# Pairing a minibinder with the strands of a DUF4402 protein

An exposed β-strand poses a double chemical problem: its backbone needs hydrogen-bond partners, and its side chains need neighbours of suitable shape and polarity. The target, a DUF4402 domain-containing protein from Gammaproteobacteria, offers a site made largely of strands, and a 63-residue minibinder lays its own strands alongside them. All structures here are model-generated, and all effects on binding are predicted from them rather than measured.

Target sequence: MPTINFGSWSTGDLVSDNSTCVYRDDGKNRYTVTATDNSTITPNGFYLENQAHTVELPYIVKWNTSANPGGKTLPYGSAFNRRSAATSDELCAIEGLSANLTMEVDSADIAAVPAGTYYAELTIVIEPR

Starting binder: MREVLYGQEITIRPLDDDEEAEVRVPFTLDPDEGRISSPEQRIRLPAGTAVEITVRYRYDFED

This is the structural model for those sequences.
């Protein structure tokens, strides 16, 4: 996986967001979002883990009904209902039905873990309702 | 102080389709805000099926 240099860090949360827009072609706008990951040390939680799987770094997953980061914190493995799917590809941006997936790592947790490489594989399942 | 490197990879797979697509999503970095953002991706959600998104995250911390 290629990386880019974020730069020097001394404090502050690290936030990654990915804008998305979910659309349905059947005239309905409901869907569920279910989040899980591949972490192994603590089951049923969101963690990055070092290569040896001996250190965990917690993260928070959020889903917003706009292109802006933030929104509601997703529970682990439980379906989270939304009524914000667009009814066409073209309407994704126009009706304000854009969505955002945000991943946050807390400043104190970053400071507490040893130097190294930390990985997560987050899985998001989106289902029509 | 730590030096921070970041990587991500996104896979989007409609569950009624065996074809998987890795999406190389460009992202912008704001080091002063500690924030990485990517442009909007469009996800078609067909009736009676689901879409799976996998995001692989990597952070390197170097002292």

Each trial applies three mutations to the parent, the best design so far, so its outcome belongs to the whole set. Mutations are always in the binder, and target residues are marked as such.

## Binder strand 5 and the target's Tyr118 patch

Trial 1. Gln8Asn, Ser38Thr and Phe61Ile are predicted to make the binder inferior to the parent. Phe61, on strand 5, lies against target Leu14, Leu57, Ile110, Val113 and Tyr118. Isoleucine keeps the backbone pairing but reaches only Tyr118 of that patch, which suggests that it underfills the space. The shorter Asn8 loses a hydrogen bond to target Asn18, while Thr38 behaves like the serine.

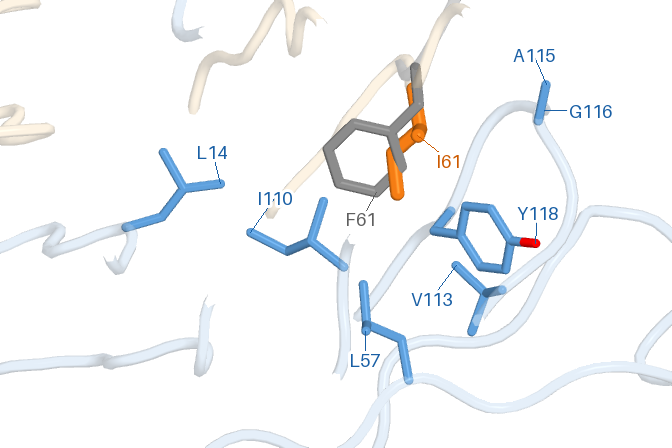
Phe61Ile, with the old side chain in gray, the new one in orange, and target residues including Leu14, Ile110 and Tyr118 in blue. These views use one predicted model apiece and draw its polar contacts as dashes; a bond that most other predictions lack is treated as absent in the text.

Trial 2. The short version for Tyr57Phe, Phe61Asp and Asp63Ser: worse predicted binding. Asp61 leaves the hydrophobic patch for target Ala115, plausibly because a carboxylate is costly to bury. Phe57 trades target Met103 and Leu122 for target Leu48 and Tyr59. Position 63 only grazes the target with either side chain.

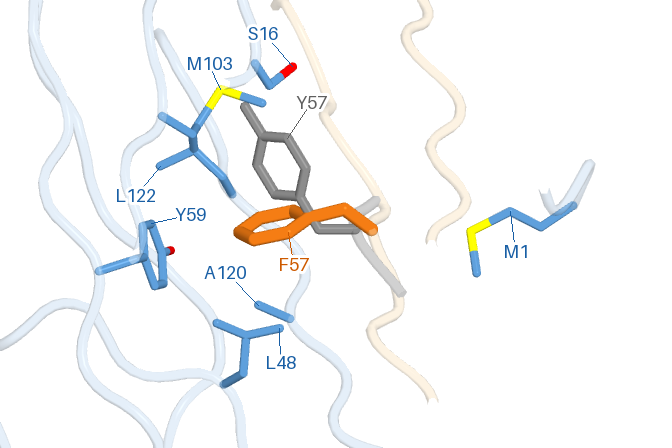
Tyr57Phe beside target Leu48, Tyr59, Met103 and Leu122.

## Binder strands 1 to 4 along the target's N-terminal region

Trial 3. The Leu29Ala, Gly34Asn and Ile43Val variant is expected to bind the target better, and it becomes the parent. On strand 3, Asn34 keeps glycine's backbone pairing with target Val15, adds a hydrogen bond to the backbone of target Thr11, and rests on target Leu14. Val43, on strand 4, gains contact with target Val22. These additions may outweigh the trimming at position 29, which keeps target Phe6 but loses Ile4.

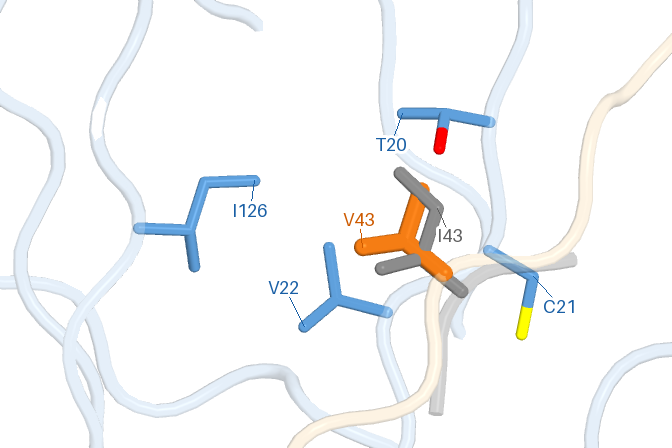
Ile43Val beside target Cys21, Val22 and Ile126.

Trial 4. In terms of predicted binding, Arg2Asp, Leu5Pro and Arg44Asn leave the binder far inferior to the parent. Arg2 pairs with and lies against target Trp9, and it hydrogen-bonds to the backbone of target Ile110 and Val113. Asp2 holds no lasting contact. Neither does Pro5, where leucine touches target Thr3 and Ile4, and proline's missing amide hydrogen may unsettle strand 1. Asn44 also gives up the salt bridge to target Asp25.

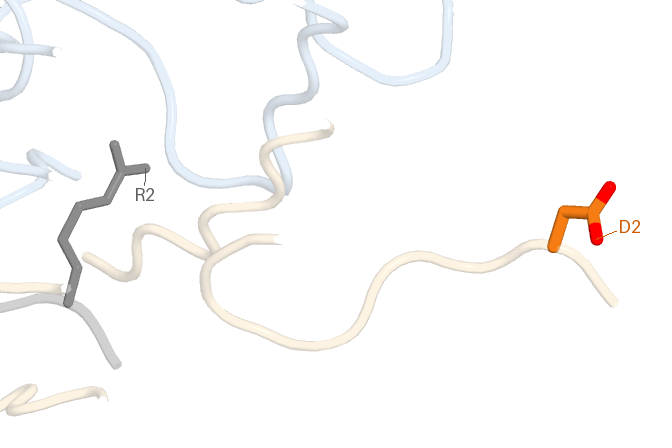
Arg2Asp, with the old binder laid onto the new pose and no target residue near enough to draw.

Trial 5. For Phe27Leu, Gln41Ile and Ile53Val, the prediction in brief is better binding, and all three pass into the new parent. Ile41 keeps the backbone pairing with target Ser19 and Cys21, exchanging a hydrogen bond to target Thr20 for packing against Asn18. Its β-branched side chain favors an extended backbone, which may steady strand 4. Leu27 retains only Ile4 of the target's Pro2-to-Ile4 stretch, and Val53 preserves the contact with target Ile126.

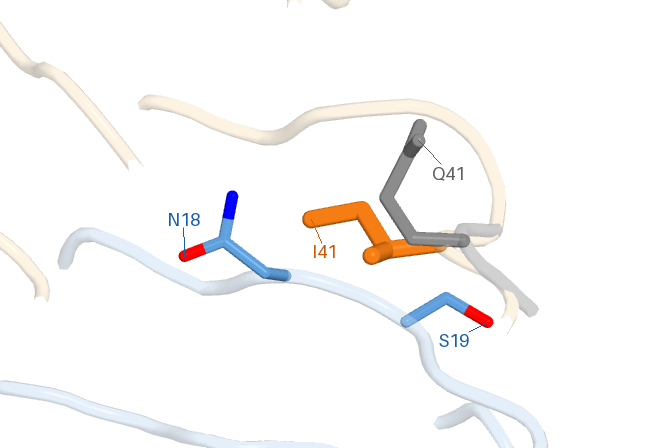
Gln41Ile beside target Asn18 and Ser19.

## Side chains of binder strands 4 and 5

Trial 6. The Leu45Tyr, Arg58Gly and Phe61Asp variant is predicted to bind far worse. It cannot be placed reliably on the target, so only the parent's contacts offer clues. Leu45 sits among target Val22, Arg24, Ile126 and Pro128, where tyrosine may be too large. Gly58 removes a side chain that lies on target Thr117 and Tyr119, and Asp61 again offers charge to a hydrophobic patch.

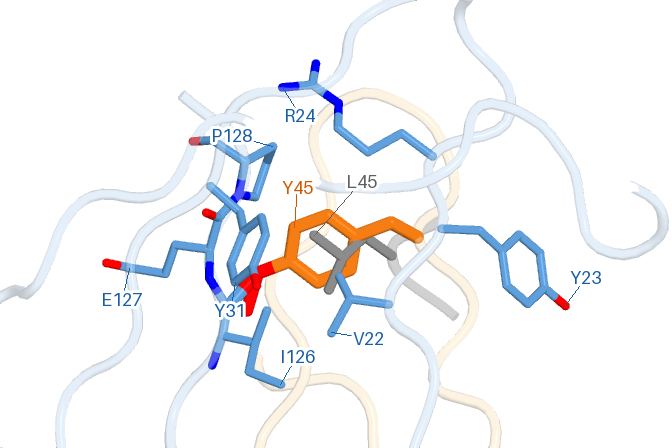
Leu45Tyr with target Val22, Arg24, Ile126 and Pro128.

Trial 7. Ile10Leu, Ile41Ala and Tyr59Leu make the binder inferior to the parent in modelled binding. Ala41 loses the packing against target Asn18 and the steady pairing with target Ser19 and Cys21, consistent with isoleucine supporting this strand. Leu59 keeps target Leu14 but exchanges target Met103 for Leu48. Position 10 is peripheral before and after.

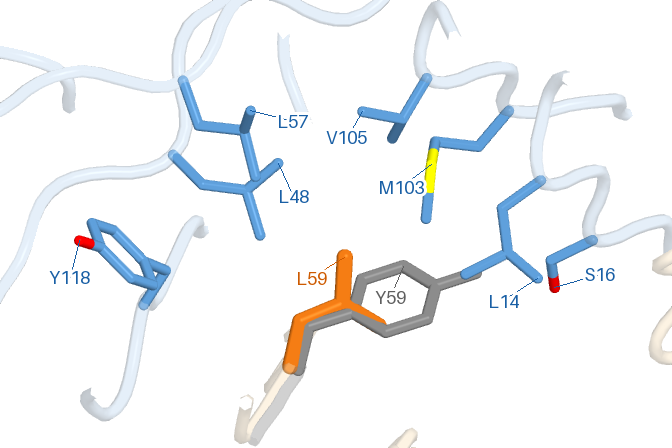
Tyr59Leu among target Leu14, Leu48, Met103 and Tyr118.

Trial 8. The short version for Pro31Tyr, Gly48Phe and Arg56His: much worse computed binding. His56 replaces the salt bridge to target Glu121 with a hydrogen bond, probably a poorer match because histidine is mostly neutral. Tyr31 shifts from target Phe6 to Ile4, and binder Ala29 loses Phe6 too. Binder Arg35 also loses its salt bridge to target Asp17, while the new Phe48 ring merely brushes target Pro128.

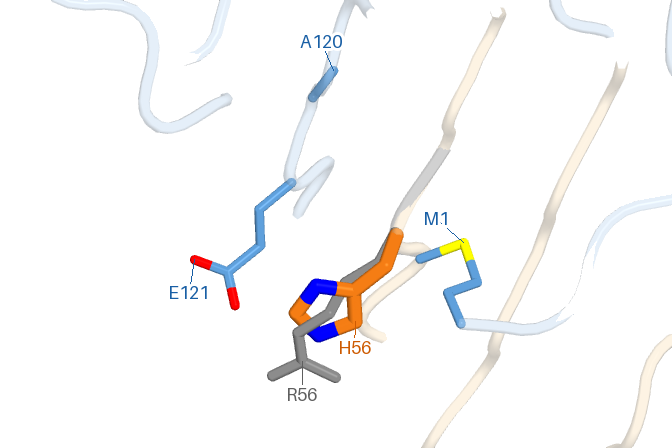
Arg56His beside target Met1, Ala120 and Glu121.

Trial 9. The Glu40Arg, Ile41Leu and Thr54Ser variant is expected to bind worse. The loop residue Glu40 lies along target Ser19 to Cys21 and hydrogen-bonds to target Ser98, whereas Arg40 makes only a backbone bond to Ser19. Leu41 stays paired but moves from target Asn18 to Thr20. A new hydrogen bond from Ser54 to target Glu121 apparently does not compensate.

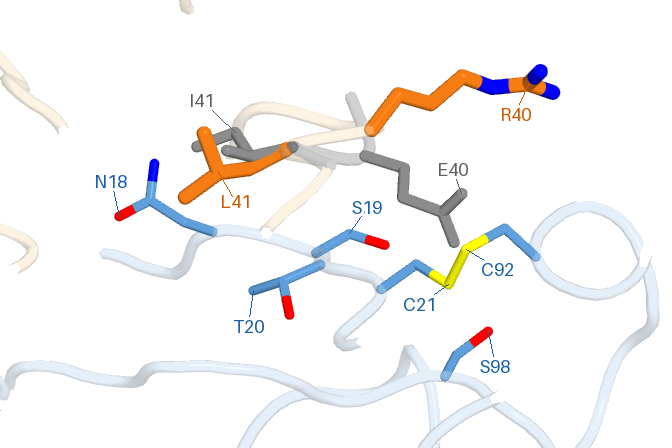
Glu40Arg and Ile41Leu with target Asn18, Ser19, Thr20, Cys21 and Ser98.

Trial 10. In terms of binding the target, Asp30Glu, Tyr57Arg and Asp60Ser are predicted to be inferior to the parent's residues. Arg57 keeps its backbone pairing and touches target Met103, but loses the ring's packing against target Ala120 and Leu122. A flexible, charged side chain probably suits this nonpolar surface poorly. Ser60 preserves the contacts with target Thr117, and position 30 goes from a marginal contact to none that lasts.

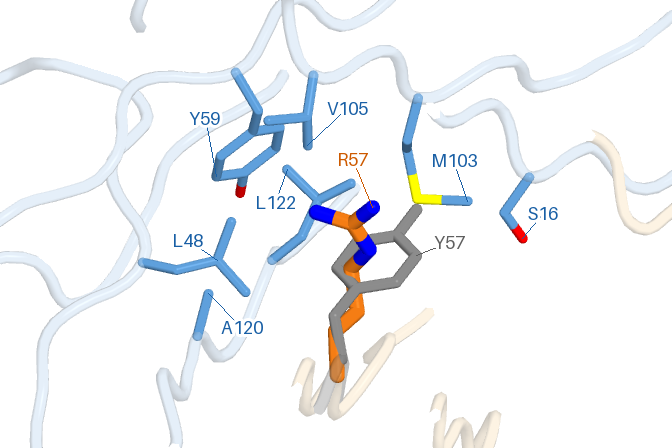
Tyr57Arg among target Met103, Ala120 and Leu122.

Trial 11. The prediction for Glu3Ala, Arg42Phe and Tyr59Phe, in short: far worse binding. Phe42 finds hydrophobic neighbours in target Leu91 and Leu97 but forfeits arginine's salt bridge and hydrogen bond to target Asp89. Ala3 loses the hydrogen bond to target Ser8. These polar losses may explain the drop, since Phe59 keeps tyrosine's contacts and adds target Leu48, though a cost from the missing hydroxyl remains possible.

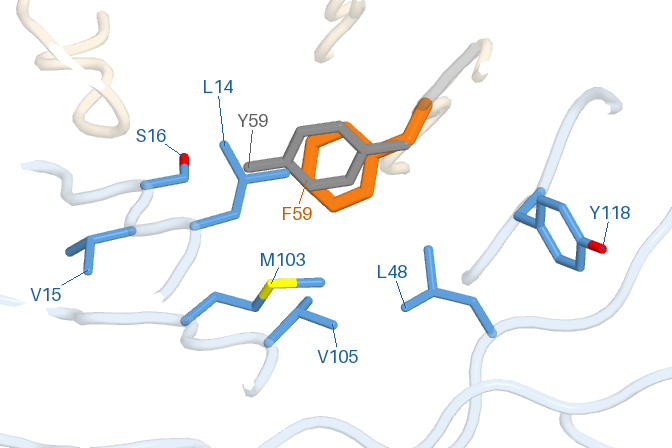
Tyr59Phe among target Leu14, Ser16, Leu48 and Met103.

## The target's Trp9 corner and Asn18-to-Val22 edge

Trial 12. The Arg2Phe, Asn34Glu and Val55Gln variant is modelled as binding far worse. Phe2 stays on target Trp9, but its ring cannot reproduce arginine's hydrogen bonds to the backbone of target Ile110 and Val113. Glu34 loses the bonds to target Thr11, Asp13 and Val15 and lies against target Phe6 and Trp9. Both mutations remove side-chain donors, a loss that may outweigh Gln55's new contacts with target Asn18, Leu101 and Leu122.

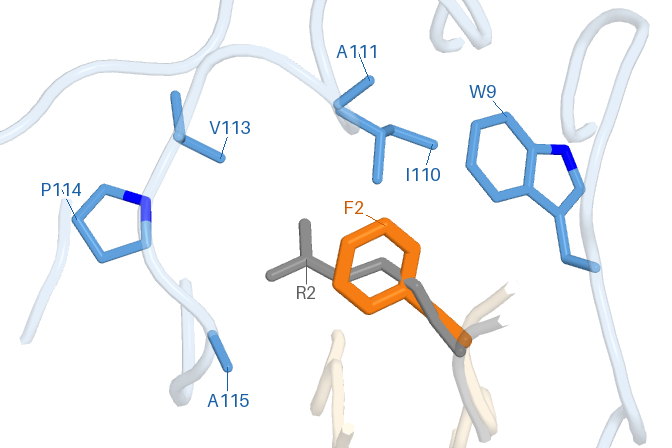
Arg2Phe beside target Trp9, Ile110 and Val113.

Trial 13. Pro31Ser, Val43Gln and Pro46Val are expected to make the binder inferior to the parent. Gln43 stays paired but moves from target Val22 to Ile126, bringing a polar amide to a nonpolar spot. Its binder neighbour Arg42 loses contact with target Cys92 and the backbone of Asp89. Contacts at positions 31 and 46 change little, although replacing prolines may loosen those loops.

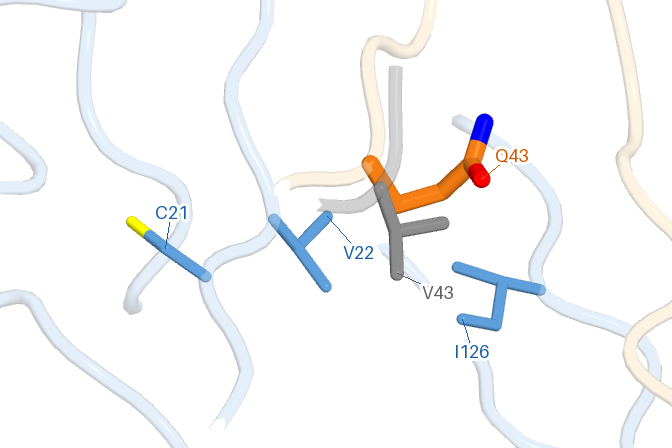
Val43Gln beside target Cys21, Val22 and Ile126.

Trial 14. The short version for Val4Ala, Ala50Gly and Phe61Leu: weaker predicted binding. Leu61 holds target Ile110 and Tyr118 but misses target Leu14, Leu57 and Val113, again suggesting that the patch suits a full ring. Ala4 still touches target Phe6, although binder Ala29 and Pro31 no longer do. Gly50 lacks the methyl group and only skims target Glu127.

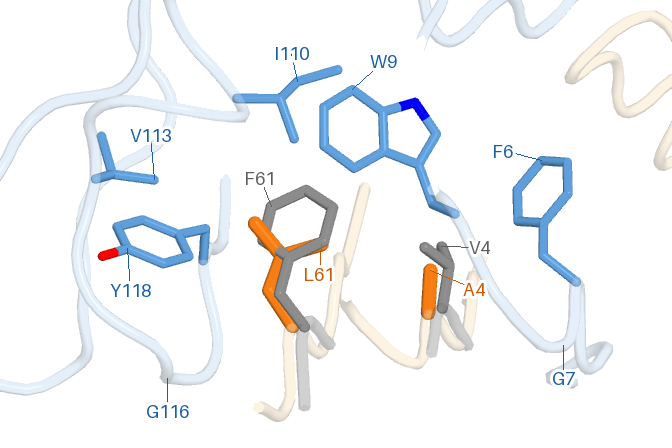
Phe61Leu and Val4Ala with target Phe6, Trp9, Ile110 and Tyr118.

Trial 15. The Arg2Gln, Ile41Phe and Asp60Pro variant is computed to bind far worse. Gln2 finds no stable partner, and binder Met1 and Glu3 lose target Ser8, as though the start of strand 1 peels away. Pro60 gives up the hydrogen bond to target Thr117. Phe41 remains paired but, like leucine, leaves target Asn18, settling on target Ser19 and Thr20.

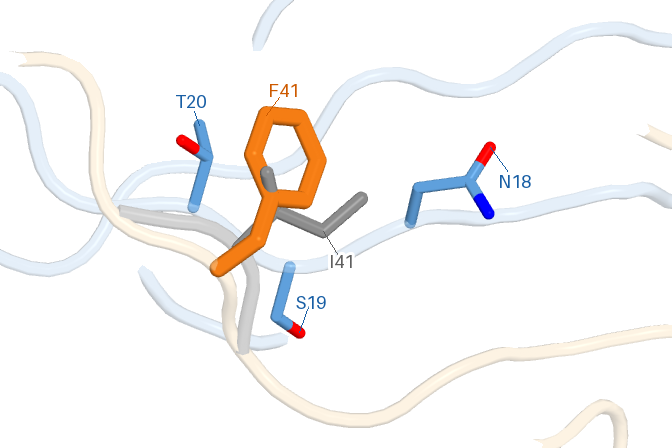
Ile41Phe beside target Asn18, Ser19 and Thr20.

## The hydrophobic face of binder strand 5

Trial 16. In terms of predicted binding, Ile36Lys, Val51Thr and Tyr59Trp make the binder far inferior to the parent. Thr51 loses valine's packing against target Ile126, but Lys36 and Trp59 keep the old contacts and add target Ile4 and Phe6, respectively. The contacts alone do not explain so large a drop. Burying lysine's charge or crowding the larger indole may contribute.

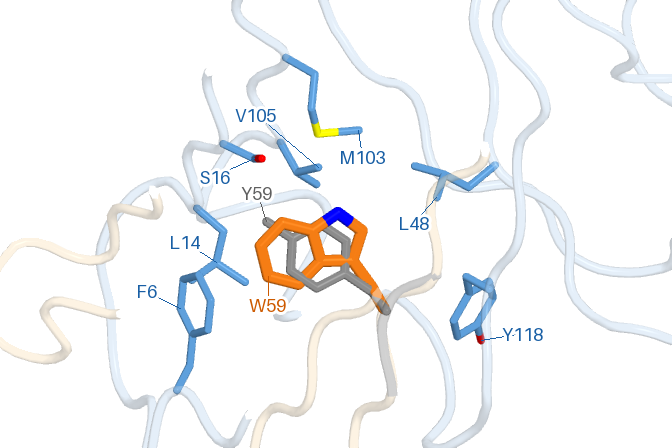
Tyr59Trp among target Phe6, Leu14, Leu48 and Met103.

Trial 17. For Glu3Gln, Asp30Trp and Val53Thr, the prediction in brief is much worse binding. Thr53 keeps the backbone pairing with target Ile124 but loses target Ile126, perhaps because a hydroxyl replaces a methyl on a hydrophobic face. Gln3 touches target Ser8 without glutamate's hydrogen bond, and Trp30, like the aspartate, hardly reaches target Phe6. Binder Glu40 also slips off target Thr20 and Cys21.

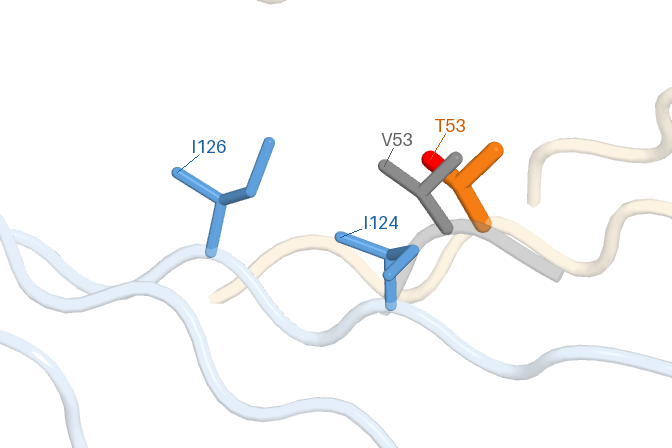
Val53Thr beside target Ile124 and Ile126.

## The whole interface

The best design comes from trial 5 and carries Phe27Leu, Leu29Ala, Gly34Asn, Gln41Ile, Ile43Val and Ile53Val. It is predicted to bind far better than the starting binder, and its interface is modelled with confidence.

Final binder: MREVLYGQEITIRPLDDDEEAEVRVPLTADPDENRISSPEIRVRLPAGTAVEVTVRYRYDFED

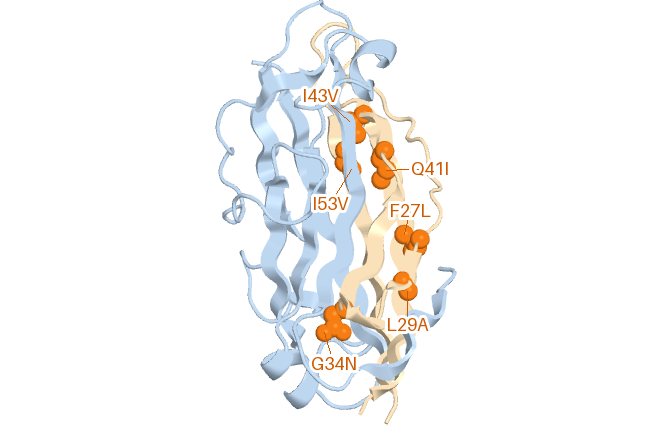
The final complex, with the target in pale blue, the binder in pale orange, and side chains that differ from the start as orange spheres.

The predictions favor a binder whose strands 1, 3 and 4 pair with the target's N-terminal region, while strand 5 runs along target Gly116 to Ile126. No mutation is tested alone, so the preferences at individual positions are inferences.

For packing, the favored binder has phenylalanine at 61 for the patch around target Tyr118, and tyrosines at 57 and 59 beside target Met103. Compact aliphatic residues suit much of the remaining strand surface: Ile36 at target Phe6, Ile41 at target Asn18, Val43 at target Val22, and Leu45, Val51 and Val53 around target Ile126.

For polar contacts, it has Arg2 and Asn34 bonding to the target's backbone, and Glu3 and Glu40 reaching target Ser8 and Ser98. Its Arg42, Arg44 and Arg56 face target Asp89, Asp25 and Glu121, respectively.

The predictions disfavor sets that replace Arg2 or Phe61, put charged or polar groups on the hydrophobic face, introduce proline into a paired strand, or break the salt bridges. Extra contacts from a bulkier side chain do not by themselves signal better predicted binding.